# Fitting a nanobody to a helical face of mixed chemistry

A helical surface that mixes hydrophobic side chains with charged ones poses a double problem: a binder must cover the greasy part without leaving the charges stranded from water or a partner. Here that surface belonged to a tetratricopeptide repeat protein from Cryobacterium, and the binder was a nanobody. All structures and rankings below were computed, and no affinity was measured.

Target: MHEWTRLAAYARQHRGKVYFDQGNFDGALADFTAAVFLREKDGADADELDSSLLAVAVVESHIAARGLPA

Starting nanobody: EVQLVESGGGLVQPGGSLRLSCAASGFSFSAYFMSWVRQAPGKGLEWVATINDDSDLIDYVDSVKGRFTISRDNAKKSLYLQMNSLRAEDTAVYYCAKYGYYRSARRFDYRGQGTLVTVSS

Predicted structure:
């Protein structure tokens, strides 16, 4: 019953990385947050969840830097 | 600056309905999951519902499932909560929150004054 959730989280993590590499940090944030959300619901192991949480933190730092003056 | 302004609360009888609204500004609304959280008098903060950026991932606390519907309109930078079949235990101040994680912990970033919902005979 959780196979779709696990696959959806993987897909969101992967697409988020593509968006991140393209500099689309808003899209990346949405996808990495979705990966965390789905992995929490699925009861994913700590390593998978931590990978998604790290991705969110990294993207958030890029978004914050975008708002800073020169 | 992030601003969240809640509205739509009021006094209703049990079984009644209310529709809450939240106007957002000062951040990229469409990039963020959004949540409703609530605080009953003398109680701690309780999560109610979360919706993702394009409305295809939605979750509710068990006590409101089937009665409450969260929605959003990204063009209007607005978040909504349709509350049906209201019960006395739904009485609380309701807050709109930016959903996210900080240092691996789930964070609800709520900034507004909230909107009071009172369910009483």
């Amino acid at each position: 019953m959780h196979e779709w959730t696990r696959l959806a989280a993987y897909a969101r993590q992967h697409r988020g990385k593509v968006y991140f590499d393209q500099g689309n940090f808003d899209g990346a944030l949405a996808d990495f947050t979705a990966a965390v959300f789905l992995r929490e619901k699925d009861g994913a192991d700590a390593d998978e969840l931590d990978s998604s949480l790290l991705a969110v933190a990294v993207v958030e730092s890029h978004i914050a830097a975008r708002g800073l003056p020169a | 600056e992030v601003q969240l302004v809640e509205s739509g609360g009021g006094l209703v009888q049990p079984g009644g309905s209310l529709r809450l609204s939240c106007a957002a500004s000062g951040f990229s609304f469409s990039a963020y999951f959004m949540s409703w959280v609530r605080q009953a008098p003398g109680k701690g903060l309780e999560w109610v519902a979360t919706i993702n950026d394009d409305s295809d991932l939605i979750d509710y606390v068990d006590s409101v499932k089937g009665r409450f519907t969260i929605s959003r309109d990204n063009a209007k930078k607005s978040l909504y909560l349709q509350m049906n079949s209201l019960r006395a235990e739904d009485t609380a101040v309701y807050y709109c929150a930016k959903y996210g994680y900080y240092r691996s912990a789930r964070r609800f970033d709520y900034r507004g004054q909230g909107t009071l919902v009172t369910v009483s005979s």

Numbering runs sequentially along each chain, without an antibody scheme. Initially, the binder's Phe33, Leu57 and Tyr99 together covered target Thr33, Ala34, Phe37 and Leu38. Around them, CDR1 met target Asp26 and Leu29, CDR2 paired with Arg12 and Lys41, and CDR3 reached Glu40.

## Step 1

Changing tyrosine 99 to methionine and tyrosine 101 to arginine lowered predicted affinity. These CDR3 rings had rested on target Thr33, Val36, Glu40 and Leu53, with binder Tyr101 also hydrogen-bonding to Glu40. The variant could not be placed reliably, so lost aromatic packing was only a plausible cause.

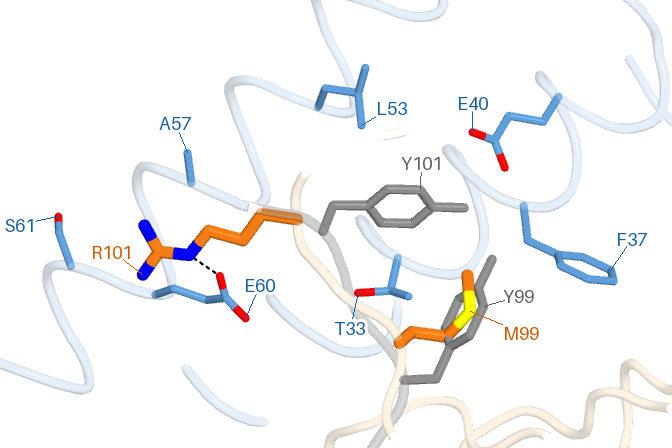
Tyrosine 99 to methionine and tyrosine 101 to arginine, with old side chains gray, new ones orange and target residues, including Thr33 and Glu40, blue. Each close-up shows one of several predicted models, with close polar atoms joined by dashes; the text follows the consensus of the predictions, so the two can differ.

## Step 2

With serine 28 changed to threonine, the design ranked about the same, and the start remained the running best. In CDR1, a hydrogen bond to target Asp26 gave way to packing against it, while binder Thr50 lost contact with target Phe37. Neither original contact appeared essential.

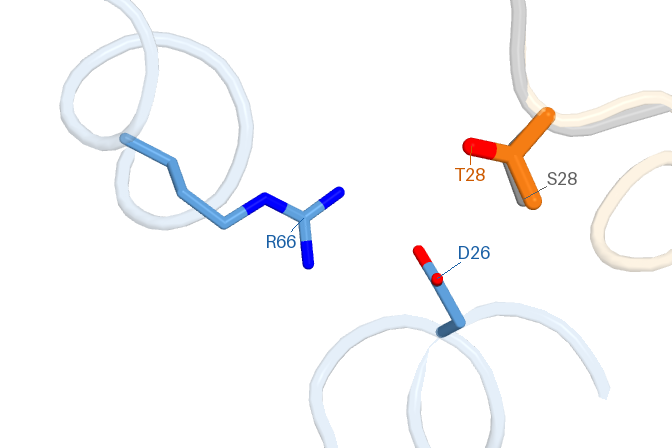
Serine 28 to threonine, beside target Asp26 and Arg66.

## Step 3

Predicted affinity fell on changing aspartate 59 to glycine. This CDR2 aspartate had lain against target Phe37 and formed a salt bridge with Lys41. No dependable pose emerged, but glycine removes the side chain and loosens the backbone, and either could have hurt.

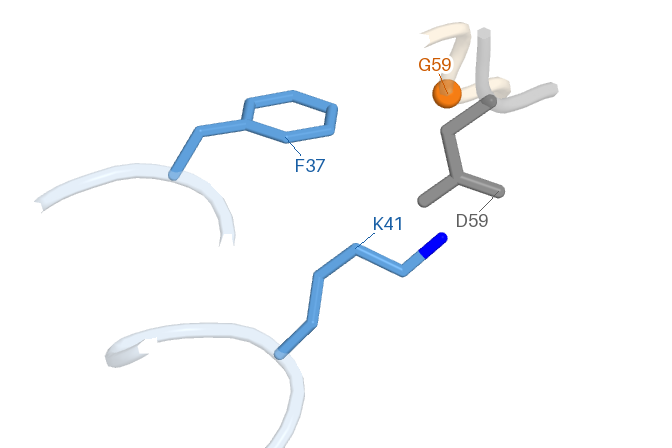
Aspartate 59 to glycine, with target Phe37 and Lys41.

## Step 4

Serine 30 to leucine ranked higher and became the running best. The serine had made no lasting contact, and the leucine only grazed target Ala30 from CDR1. So little contact did not explain the gain.

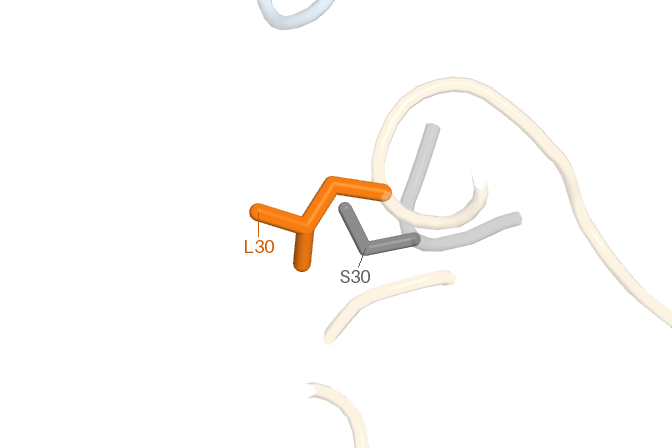
Serine 30 to leucine, with no target residue near enough to draw.

## Step 5

Together, serine 28 to threonine and phenylalanine 33 to methionine ranked far lower, leaving the pose uncertain. The phenylalanine had spanned target Thr33, Ala34 and Phe37. Since the threonine had been tolerated in step 2, suspicion fell on methionine, a flexible substitute for a broad, rigid ring.

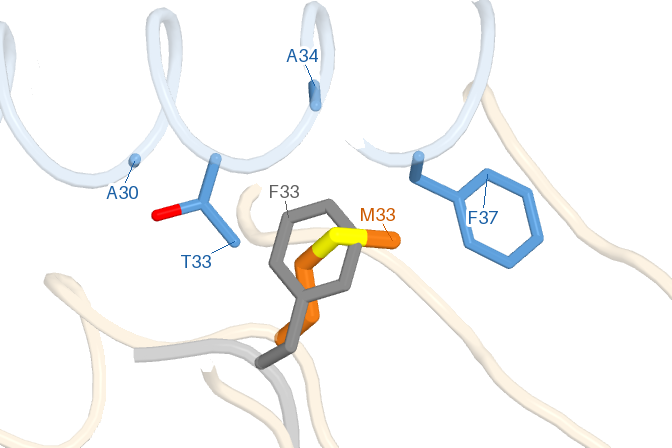
Phenylalanine 33 to methionine, with target Ala30, Thr33, Ala34 and Phe37.

## Step 6

Changing serine 28 to arginine and alanine 31 to asparagine made predicted affinity fall sharply. Both small CDR1 residues had contacted target Asp26. Larger ones may have crowded that edge, although without a reliable pose this remained conjecture.

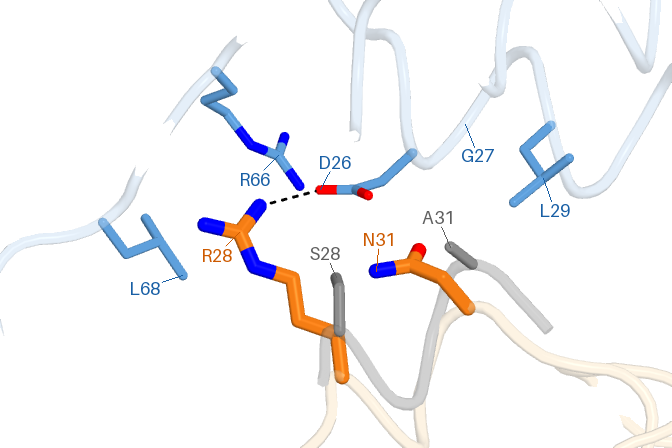
Serine 28 to arginine and alanine 31 to asparagine, near target Asp26, Gly27 and Leu29.

## Step 7

Serine 28 to arginine, paired with tyrosine 32 to isoleucine, ranked far lower. The arginine replaced the hydrogen bond to target Asp26 with a salt bridge, but the isoleucine lost the tyrosine's hold on target Leu29, and binder Asp53 came off target Ala30. The new charge pair apparently could not repay the lost packing.

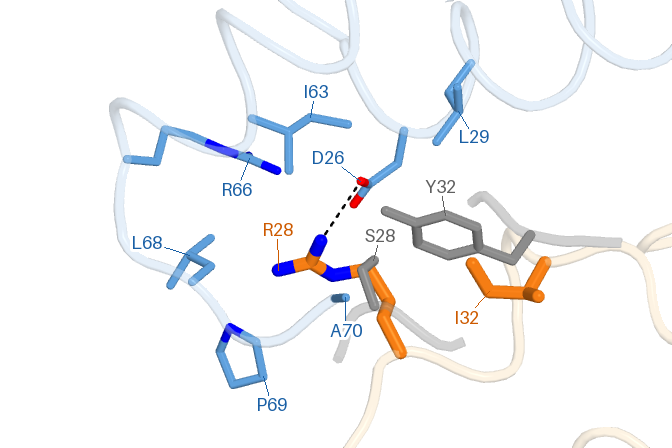
Serine 28 to arginine and tyrosine 32 to isoleucine, with target Asp26, Leu29 and Ile63.

## Step 8

The combination of tyrosine 32 to serine, phenylalanine 33 to methionine and tyrosine 101 to phenylalanine ranked far lower. It removed the rings covering target Leu29, Thr33, Ala34 and Phe37, along with the tyrosine hydroxyl near target Glu40. The resulting pose was uncertain, and the blame could not be apportioned.

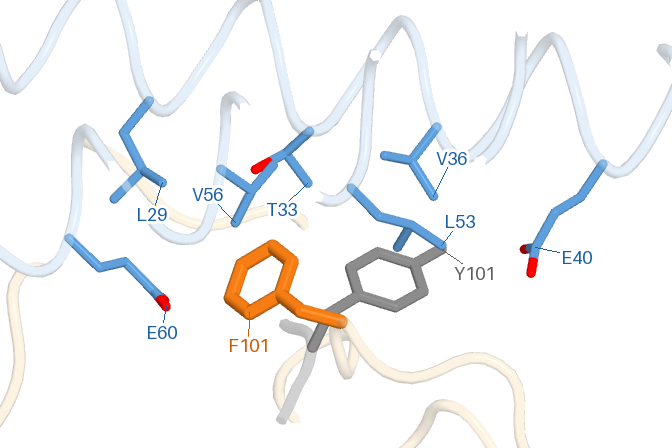
Tyrosine 101 to phenylalanine, among target Val36, Glu40 and Leu53.

## Step 9

Asparagine 52 to serine with serine 104 to threonine left predicted affinity about level, and neither was kept. A faint contact between the asparagine and target Arg12 disappeared, while binder Asp54 gained a salt bridge to that arginine. The threonine sat more firmly on target Leu53 than serine had, so added contacts did not guarantee a gain.

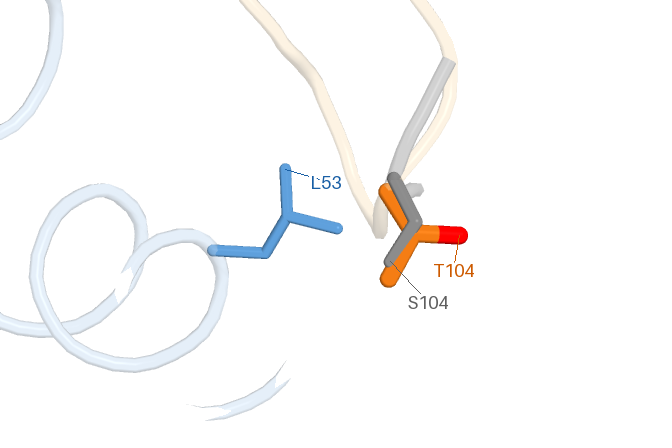
Serine 104 to threonine, beside target Leu53.

## Step 10

Changing tyrosine 32 to phenylalanine lowered predicted affinity. The ring still lay on target Leu29, and binder Ser104 even settled against target Leu53. The hydroxyl seemed to matter, though the contacts did not show why.

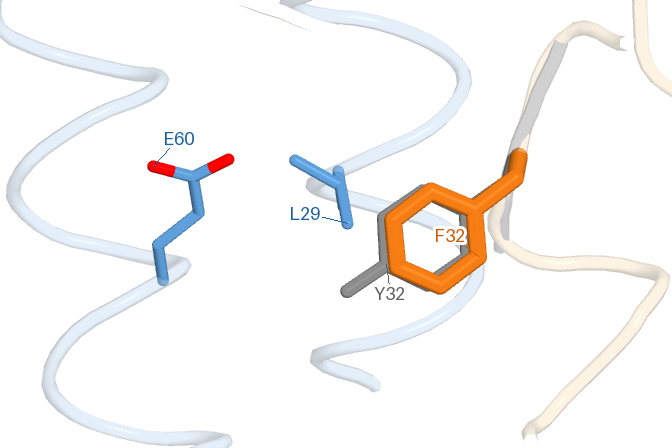
Tyrosine 32 to phenylalanine, with target Leu29 and Glu60.

## Step 11

With serine 28 changed to tryptophan and aspartate 53 to phenylalanine, the design ranked far lower and had no trustworthy pose. The serine had hydrogen-bonded to target Asp26, and the aspartate had rested on target Ala30. One or both sites may have lacked room for a ring.

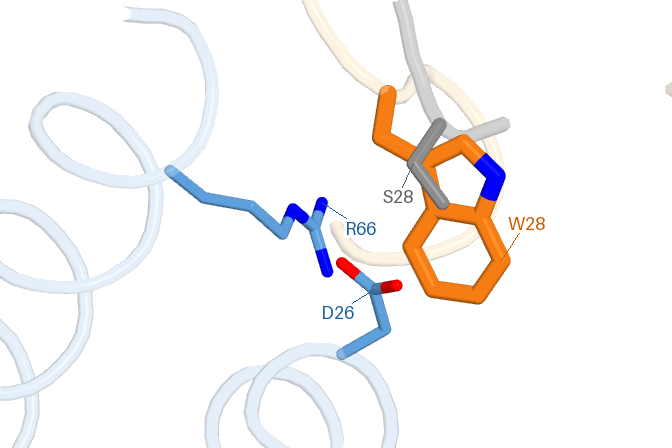
Serine 28 to tryptophan, near target Asp26 and Arg66.

## Step 12

Aspartate 53 to histidine, alone, brought a steep fall in predicted affinity. Both side chains contacted target Ala30, so lost packing was no explanation. With target Arg12 nearby, a compact acid probably suited this spot better than a largely neutral ring, which would also fit the phenylalanine in step 11.

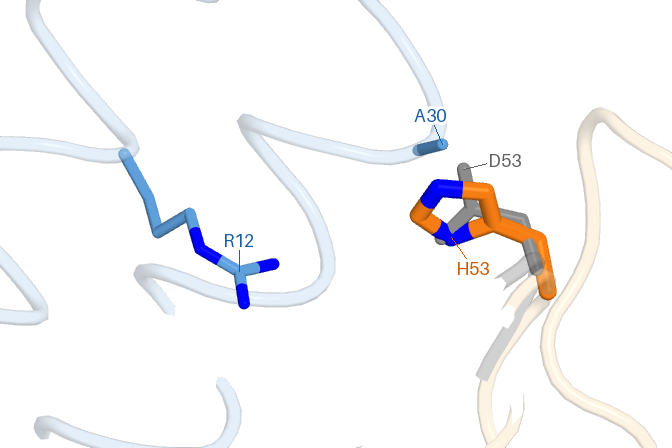
Aspartate 53 to histidine, with target Arg12 and Ala30.

## Step 13

Tyrosine 99 to arginine ranked far lower. In the running best, the ring lay against target Thr33 and Phe37, whereas arginine instead formed a salt bridge with target Glu60. Binder Arg103 gained a backbone hydrogen bond to target Glu40, but binder Tyr101 lost its hydrogen bond there and its packing on target Val36. Binder Asp53 also left target Ala30. Trading the ring for a charge seemed to unsettle the wider interface.

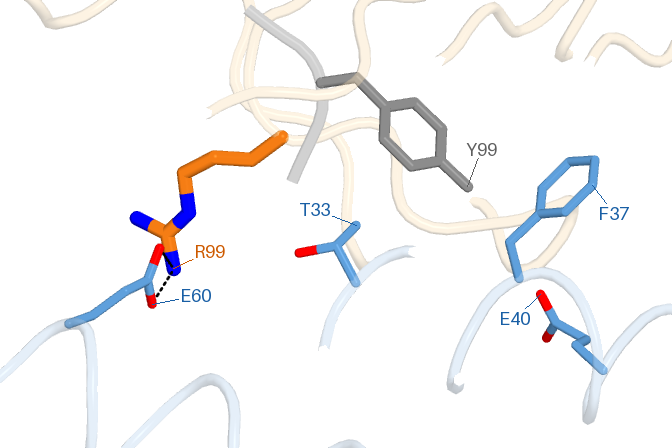
Tyrosine 99 to arginine, with target Thr33, Phe37, Glu40 and Glu60.

## Step 14

Changing aspartate 59 to glutamate and tyrosine 99 to phenylalanine raised predicted affinity, and both joined Leu30 in the running best. The aspartate had by then held only its salt bridge to target Lys41. Glutamate, one methylene longer, kept it and also packed against target Phe37 and Lys41. Phenylalanine preserved the ring's contacts with target Thr33 and Phe37, and binder Tyr101 now reached Thr33 too. Longer reach, a less polar ring or both could have helped.

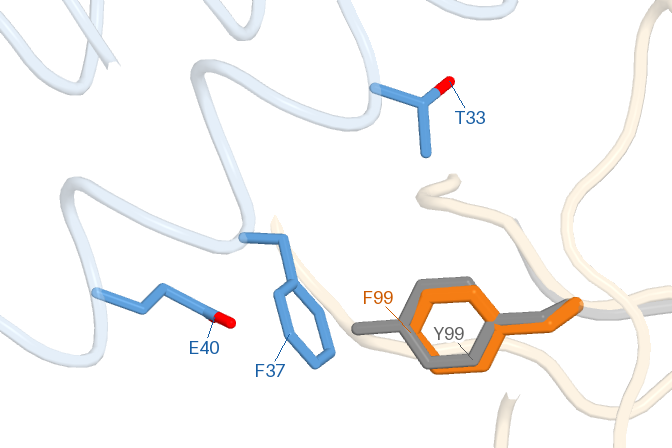
Tyrosine 99 to phenylalanine, with target Thr33, Phe37 and Glu40.

## Step 15

Asparagine 52 to serine, tyrosine 102 to glycine and serine 104 to threonine together ranked higher, and all were carried forward. Binder positions 52 and 104 lost their glancing contacts with target Arg12 and Leu53, respectively, while the glycine brushed Leu53 where tyrosine had made no stable contact. Target Arg12 lost binder Asp56 as a salt-bridge partner and gained Asp53. Because the other changes had been neutral in step 9, glycine was the likeliest contributor, perhaps by letting CDR3 relax, although the background had changed since then.

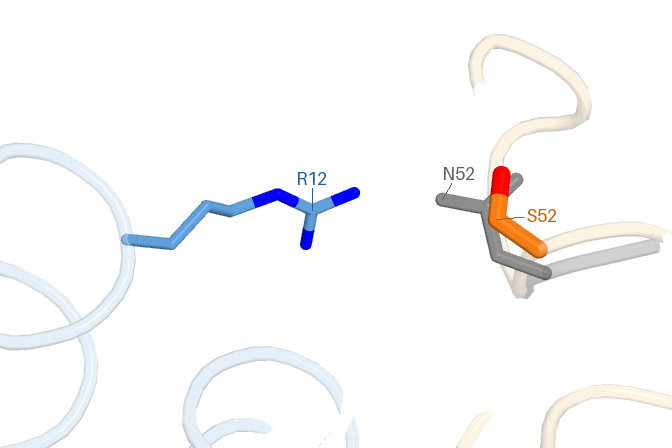
Asparagine 52 to serine, beside target Arg12.

## Step 16

After tyrosine 32 was changed to serine and arginine 103 to proline, predicted affinity fell steeply. The serine abandoned target Leu29, while proline, like arginine, only skimmed target Leu53. Binder Ser28 lost its hydrogen bond to target Asp26, and binder Asp53 left target Arg12 and Ala30. Renewed contacts from binder Thr50 to target Phe37 and binder Asp56 to target Arg12 did not compensate. The missing ring fitted earlier losses at position 32, but proline could also have strained CDR3.

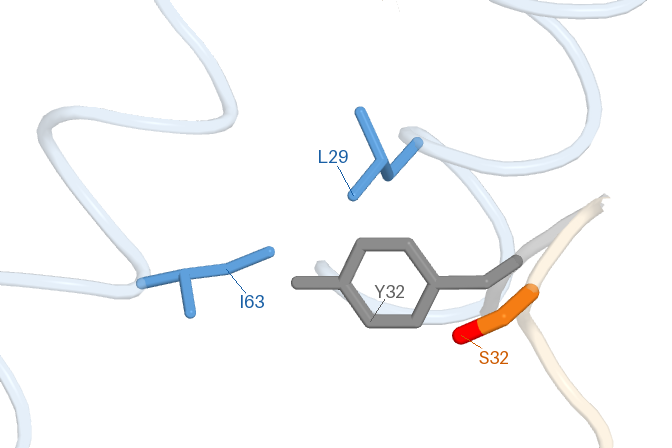
Tyrosine 32 to serine, with target Leu29 and Ile63.

## What this target wants from a binder

The design from step 15 was the overall best and ranked far higher than the start. It carried Leu30, Ser52, Glu59, Phe99, Gly102 and Thr104.

Final nanobody: EVQLVESGGGLVQPGGSLRLSCAASGFSFLAYFMSWVRQAPGKGLEWVATISDDSDLIEYVDSVKGRFTISRDNAKKSLYLQMNSLRAEDTAVYYCAKFGYGRTARRFDYRGQGTLVTVSS

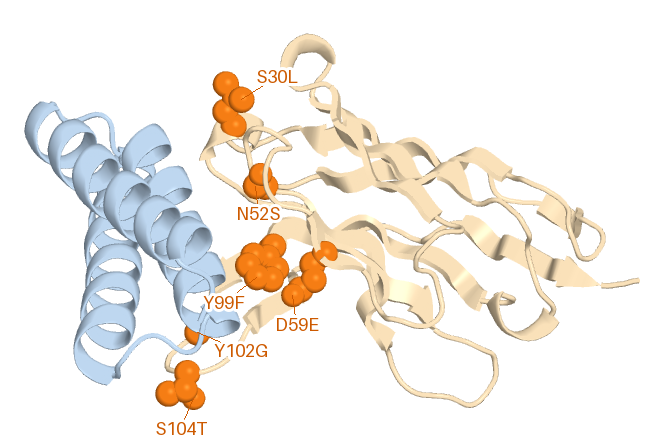
The final complex, with the target pale blue, the binder pale orange and side chains that differ from the start as orange spheres.

The predictions favored an aromatic core. In the confidently modelled final complex, binder Tyr32 covered target Leu29, while binder Phe33 and Phe99 shared target Thr33 and Phe37. Binder Leu57 extended that cover to target Leu38. Binder Tyr101, never changed alone, lay across target Thr33, Val36 and Leu53 and hydrogen-bonded to Glu40 and the Phe37 backbone.

Around the core, they favored complementary charges: binder Asp53 and Asp54 at target Arg12, and binder Glu59 at target Lys41. Binder Arg106 and Arg107 paired with target Glu40 and Glu60, respectively, though neither was varied.

They disfavored replacing the binder's rings at 32, 33 or 99 with nonaromatic side chains, removing the Tyr32 hydroxyl, and putting a ring at 53 or glycine at 59. Larger residues at 31, or anything bulkier than threonine at 28, also fared poorly, but were tried only in combinations. Where a new salt bridge came at the expense of aromatic packing, predicted affinity fell.